# Side-chain swaps in a minibinder against a bacterial GNAT family N-acetyltransferase

Target N-acetyltransferase: MDYTIRAGEKKDFPKILDYIKELADFENALENVTNSVEKMEDESQYFKTFVVENQEGEIVAFALYFFAYFTWIGKSLYLDDLYIDKKHRRKGIASALINKIMEVAKSENCKRVRWQVLDWNVDAIELYKKANARLDYEWVNCDYDEEGIKNYKNI

Starting minibinder: LEYYPVVSRERSEALKRLADALTQEQFVRRHLAFYEIDPGDREAYAFFKRAHEGFRAQAERER

Computed backbone of the complex, before any changes:
Amino acid sequence: MDYTIRAGEKKDFPKILDYIKELADFENALENVTNSVEKMEDESQYFKTFVVENQEGEIVAFALYFFAYFTWIGKSLYLDDLYIDKKHRRKGIASALINKIMEVAKSENCKRVRWQVLDWNVDAIELYKKANARLDYEWVNCDYDEEGIKNYKNI
Amino acid sequence: LEYYPVVSRERSEALKRLADALTQEQFVRRHLAFYEIDPGDREAYAFFKRAHEGFRAQAERER
């Protein structure tokens, strides 16, 4: 089966959101998905995507990433999400999407590519180590969700 | 790799809650059914068993 990877466009947002909702529903968290096609269109300056099409032109996978800036090194790329339709797994699509991300980082002269992997996912970690990724276990995430932002009191 | 190569923060949090709400067998079988995986696939079974253990361990470290 042949697949084509291309840059995602606004016309792809309905299908990307459908996949996000399918996963959230499976995870008992559909009500937590507050995003919409309209929001994705309005906020499209904040992210980029790749989509994977089968021979029939159906979208069967996507990756979502954004550019970030770090004070010492400059422009960098963060890979936020990667999803493959359950009927198209075990065909090398995940690796092909990651390779596309690295191609973008090279062409854009990025100084870093970053993503996060679940610490128990030893198979993915081993793959990333063999691909010479540096693993960093020392940083603590400090987060405010939307409610935390609204309730923040100056210190 | 093909199940959780890269996972957003929101999905990770949802999966932790799911893992807390389900027994290991329920969690594994729910995943096998969702991905339409043969229940006899020992490698996939072991992966989702490890996933349940891992999400539970992450929740414990955050306490």

All structures and effects described here came from a prediction model and its assessment of the interface, not from measurements.

## Trial 1: P5L/F55W

The binder's Pro5, in the N-terminal loop, made a backbone hydrogen bond to target Tyr128, while Phe55 in helix 3 lay against target Leu118 and Trp120. The pair of swaps was computed to be favorable and was carried forward. Leu5 kept the backbone bond and added contact with target Ala124, and Trp55 covered the same partners as the phenylalanine. Either could have buried more nonpolar surface, so neither can claim the gain alone.

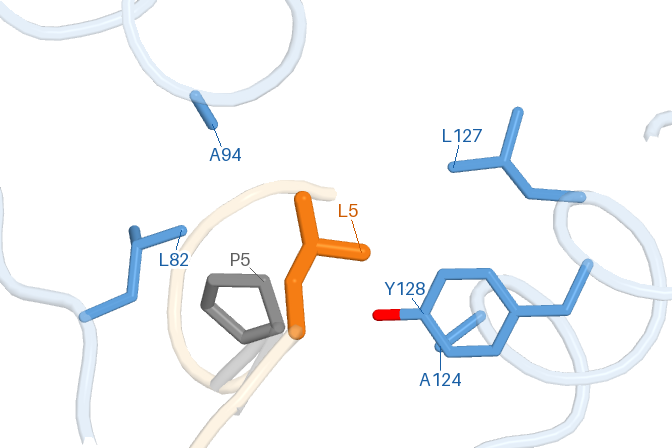
P5L near target Ala124, Leu127 and Tyr128, with the old side chain in gray, the new one in orange and target residues in blue. In every panel, a dashed line is a polar contact in that particular model; only those that persist from model to model count as bonds in the text.

## Trial 2: Y35F

Tyr35, in the binder's helix 2, rested on target Lys86. Removing its hydroxyl was computed to be neutral, and the tyrosine stayed. Phe35 leaned on target Arg89 instead, suggesting that the ring mattered more than the hydroxyl.

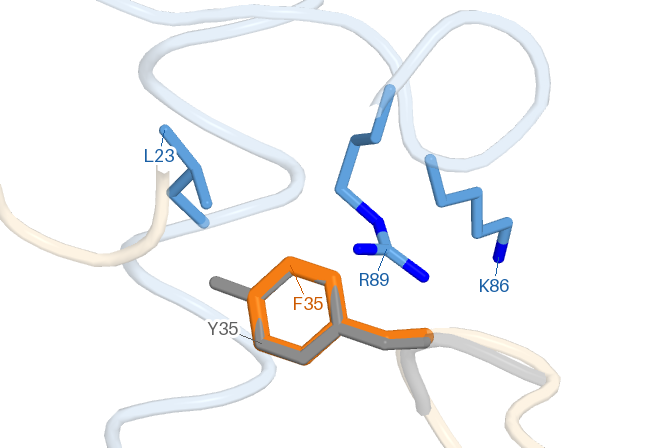
Y35F with target Leu23, Lys86 and Arg89.

## Trial 3: R11K/F34L

In binder helix 1, Arg11 touched target Leu23 and formed a salt bridge with Glu27. Phe34 in helix 2 contacted target Glu22, Leu23 and Phe26, with a backbone hydrogen bond to Lys86. The variant was a poorer predicted binder and was dropped. Lys11 moved its salt bridge to target Asp81, and Leu34 retained only Phe26. Thinner packing at position 34 was a plausible cost, though the lysine may have contributed.

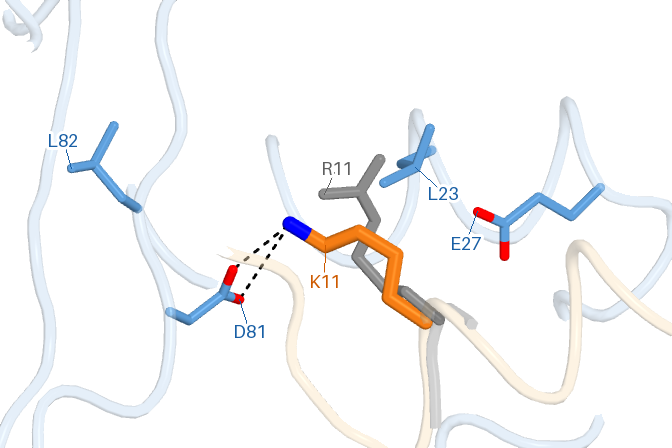
R11K among target Leu23, Glu27, Asp81 and Leu82.

## Trial 4: R11N

This swap replaced only the binder's Arg11, the partner of target Leu23 and Glu27. It was expected to help, and the variant became the best design so far. Asn11 touched both residues and hydrogen-bonded to Glu27, which also gained contact with binder Ala14. A shorter side chain may have let helix 1 settle closer, offsetting the loss of both this salt bridge and one between binder Glu36 and target Lys86.

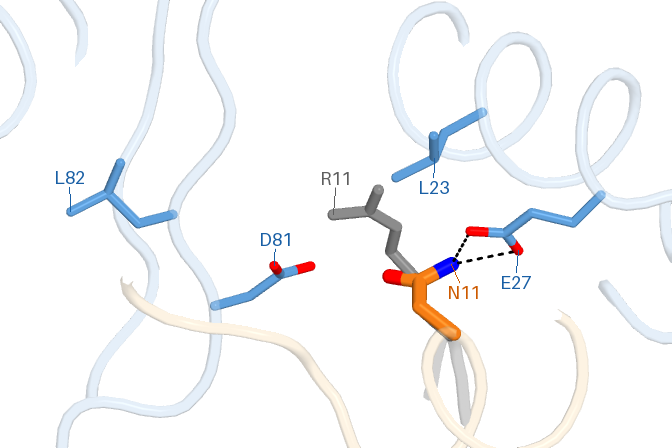
R11N beside target Leu23 and Glu27.

## Trial 5: Y3H/R30W

The binder's loop residue Tyr3 lay against target Arg89 and made a backbone hydrogen bond to Asn121. Arg30 in helix 2 contacted target Phe26 and hydrogen-bonded to its backbone and to Asn28. Together the swaps were computed to be strongly unfavorable and were discarded. The model could not place the variant reliably, so its contacts were unknown. Tryptophan would struggle to reproduce arginine's hydrogen bonds, and histidine offers a smaller ring than tyrosine, so either could have been responsible.

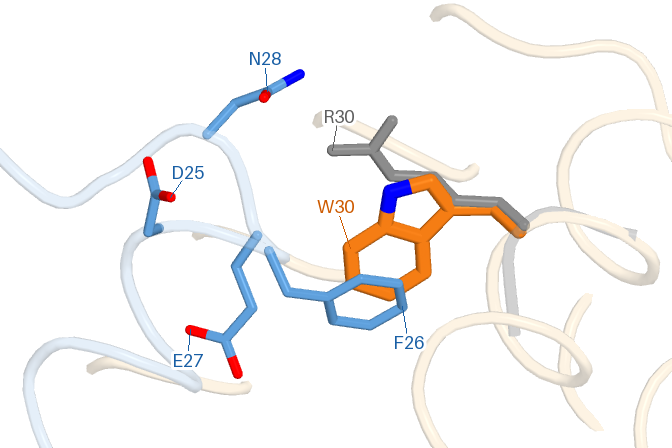
R30W laid onto the earlier design's pose, near target Asp25, Phe26, Glu27 and Asn28.

## Trial 6: E2Y/S8R

Both positions lay in the binder's N-terminal loop. Glu2 hydrogen-bonded to the backbones of target Arg90 and Gly92, touched Ala94 and bonded to Arg89 through its own backbone, while Ser8 sat against target Asp81. The result was a poorer predicted binder and was set aside. Tyr2 reached target Leu127 but lost the bonds to Arg90 and Gly92, and Arg8 gained a salt bridge with target Asp80. The extra bulk may have shifted the loop, since binder Tyr4 also left target Trp120.

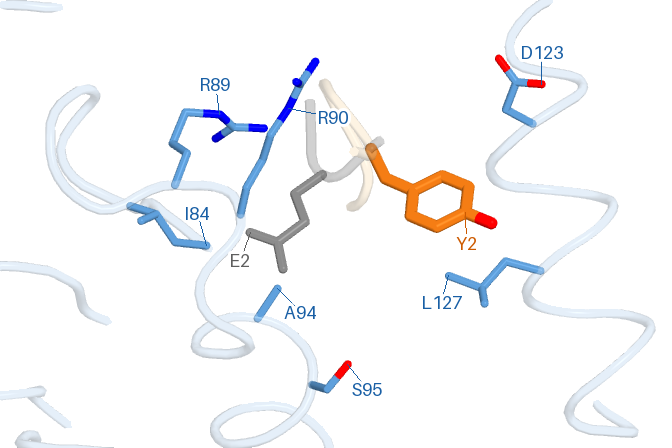
E2Y near target Arg89, Arg90, Ala94 and Leu127.

## Trial 7: S8K/F34K

Lysines replaced the binder's Ser8, next to target Asp81, and Phe34, which covered target Glu22, Leu23 and Phe26. This was expected to hurt badly and was not kept. No dependable binding arrangement emerged. Putting a charge where a ring had met leucine and phenylalanine was a likely problem, although the accompanying swap at position 8 left that uncertain.

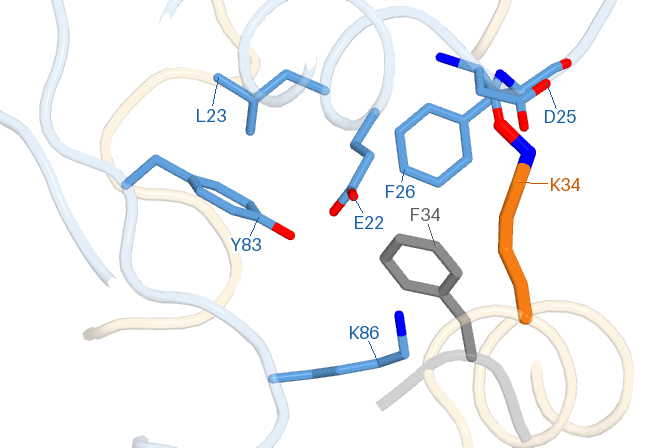
F34K with target Glu22, Leu23, Phe26 and Lys86.

## Trial 8: Q26E

The binder's Gln26, in helix 2, had no consistent contact with the target. Predicted binding was essentially unchanged, so the glutamine remained. The glutamate found no regular partner either, and its charge was probably too far from the target to matter.

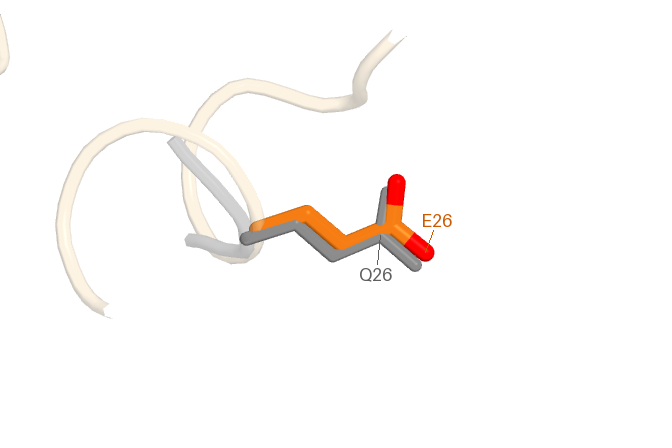
Q26E, with no target residue close enough to be drawn.

## Trial 9: A14K

Ala14 in binder helix 1 sat against target Glu27. The lysine version was a much poorer predicted binder and was rejected. Lys14 touched target Glu27, Ala29 and Asn32 but formed no salt bridge, and binder Asn11 lost its hydrogen bond to Glu27. The long side chain apparently disturbed a close fit, despite a charge that looked complementary.

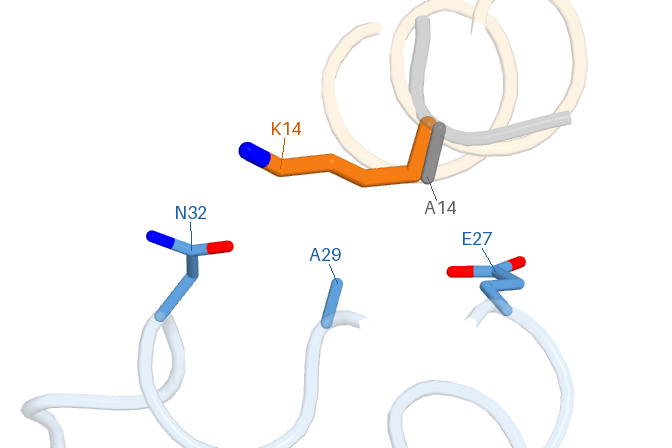
A14K beside target Glu27, Ala29 and Asn32.

## Trial 10: Y35S

In the best design so far, the ring of binder Tyr35 lay against both target Lys86 and Arg89. Shrinking it to serine was computed to be highly unfavorable, so the tyrosine was retained. Ser35 scarcely reached either residue, and the binder's loop lost hydrogen bonds from Glu2 to target Arg89 and Gly92 and from Leu5 to target Tyr128. Since phenylalanine had been tolerated, a ring against these long basic side chains seemed to steady the neighboring interface too.

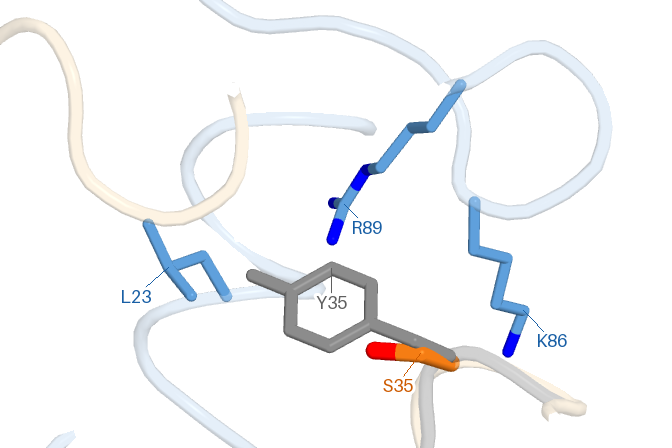
Y35S with target Leu23, Lys86 and Arg89.

## Trial 11: S8Q

Here the binder's Ser8, in contact with target Asp81, was changed on its own. The swap was computed to be about neutral and was not adopted. Gln8 touched the same aspartate without adding a hydrogen bond, so the site appeared to accept a longer neutral side chain without rewarding it.

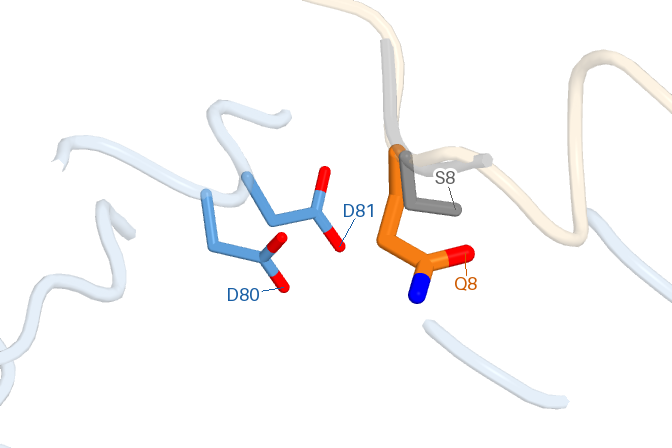
S8Q near target Asp80 and Asp81.

## Trial 12: L15N/Y35W

Leu15 in binder helix 1 touched target Glu27, and Tyr35 rested on target Lys86 and Arg89. The combination was expected neither to help nor to hurt, leaving the best design so far in place. Asn15 hydrogen-bonded to Glu27, and Trp35 extended its contacts to target Leu23 and Tyr83. Losses in the binder's loop, where Glu2 left target Ala94 and Tyr4 left Trp120, may have canceled those gains.

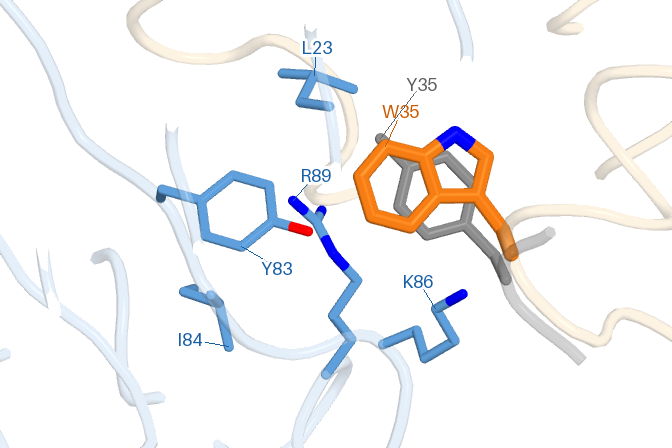
Y35W among target Leu23, Tyr83, Lys86 and Arg89.

## Trial 13: E2Q/L5S

The binder's Glu2 was hydrogen-bonded to target Arg89, Arg90 and Gly92, while Leu5 touched target Ala124 and made a backbone bond to Tyr128. This variant was a far poorer predicted binder and went no further. Gln2 still bonded to both arginines but lost Gly92 and its contact with Ala94, and Ser5 kept only the backbone bond. Losing leucine's nonpolar packing could explain the drop, as could removing a negative charge beside two arginines.

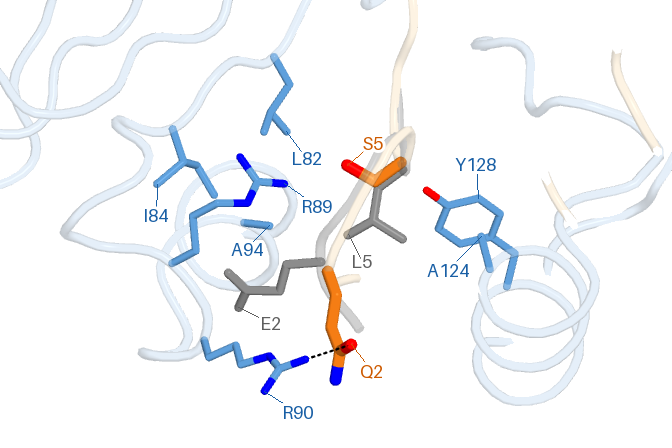
E2Q/L5S with target Arg89, Arg90, Ala94, Ala124 and Tyr128.

## Trial 14: A14V/Q58H

Binder Ala14 touched target Glu27, and Gln58 in helix 3 hydrogen-bonded to target Asp119. The two swaps were expected to hurt and were left behind. His58 preserved the bond to Asp119. Val14 added contact with target Ala29, but binder Asn11 lost touch with Glu27 altogether. The resemblance to A14K pointed to crowding at position 14, without excluding a cost from the histidine.

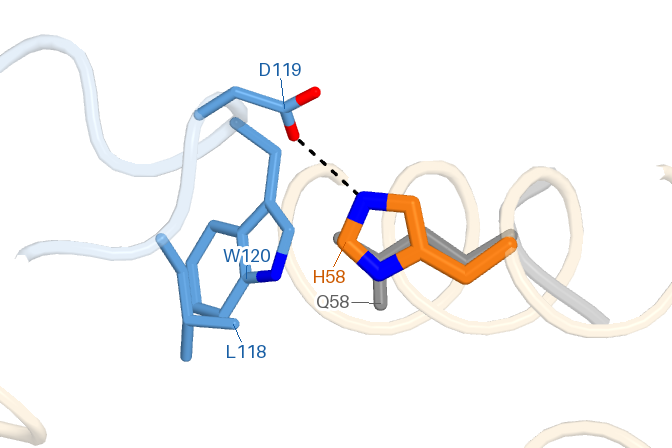
Q58H beside target Leu118, Asp119 and Trp120.

## Trial 15: L1M/A21S

The binder's N-terminal Leu1 only grazed target Arg90, and Ala21 in helix 1 had no regular target partner. This pair gave a better predicted binder and became the best design so far. Met1 settled against Arg90 and made a backbone hydrogen bond to target Asp123, although binder Glu2 lost its contacts with target Gly92 and Ala94. Flexible methionine may have seated the terminus better. Ser21 stayed off the interface, but an indirect contribution could not be ruled out.

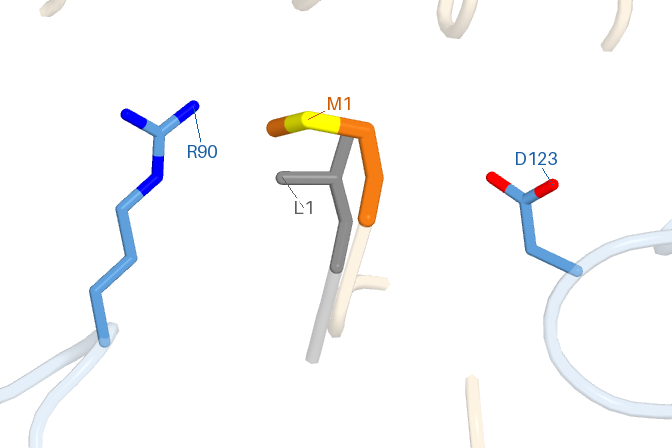
L1M with target Arg90 and Asp123.

## Trial 16: N11R

The binder's Asn11, which touched target Leu23 and hydrogen-bonded to Glu27, was returned to arginine. The swap was computed to be unfavorable, so asparagine stayed. Arg11 restored the salt bridge, but binder Ala14 lost contact with Glu27 and Leu5 with target Leu127. As in trial 4, a compact fit seemed to be worth more than the charge pair.

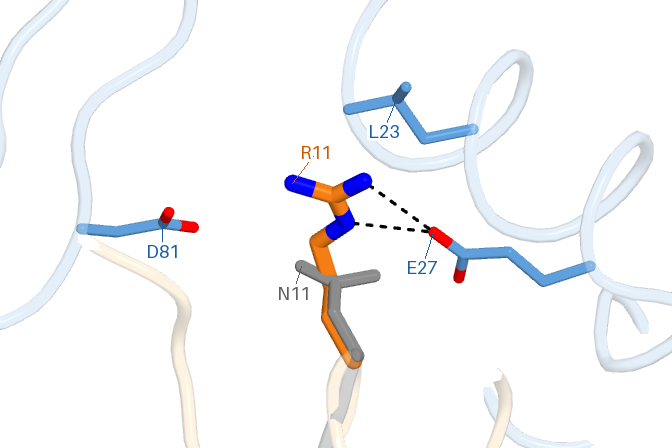
N11R near target Leu23, Glu27 and Asp81.

## The best design and what the predictions favored

The best design overall carried L1M/P5L/R11N/A21S/F55W. It had a confidently modelled interface and was a far better predicted binder than the starting sequence.

Final minibinder: MEYYLVVSRENSEALKRLADSLTQEQFVRRHLAFYEIDPGDREAYAFFKRAHEGWRAQAERER

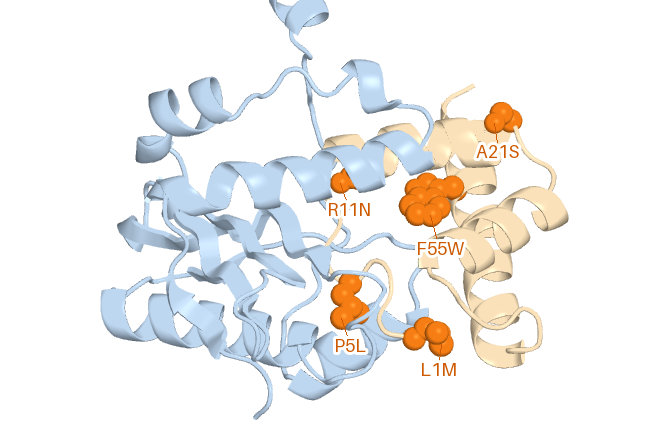
The whole final complex, with the target in pale blue, the binder in pale orange and side chains that differ from the start as orange spheres.

The predictions favored an N-terminal loop held by backbone hydrogen bonds and nonpolar packing. Binder Met1 lay on target Arg90, Leu5 on Ala124 and Leu127, and the unvaried Val6 on Leu79, Leu82 and Trp115. In helix 3, Trp55 covered target Leu118 and Trp120. The swaps at positions 1, 5 and 55 all came in pairs, so their individual value remained uncertain.

The clearest preferences were for compact binder residues facing target Glu27, namely Asn11 and Ala14, and for an aromatic ring at position 35 against target Lys86 and Arg89. The binder's Glu2, Tyr3, Arg30 and Phe34 also looked worth keeping, though only on evidence from paired swaps.

The predictions argued against extra bulk at position 14, serine at position 35, and long basic residues at position 11. A nearby acidic residue on the target was not reason enough to add a positive charge, because no variant that introduced lysine or arginine improved predicted binding.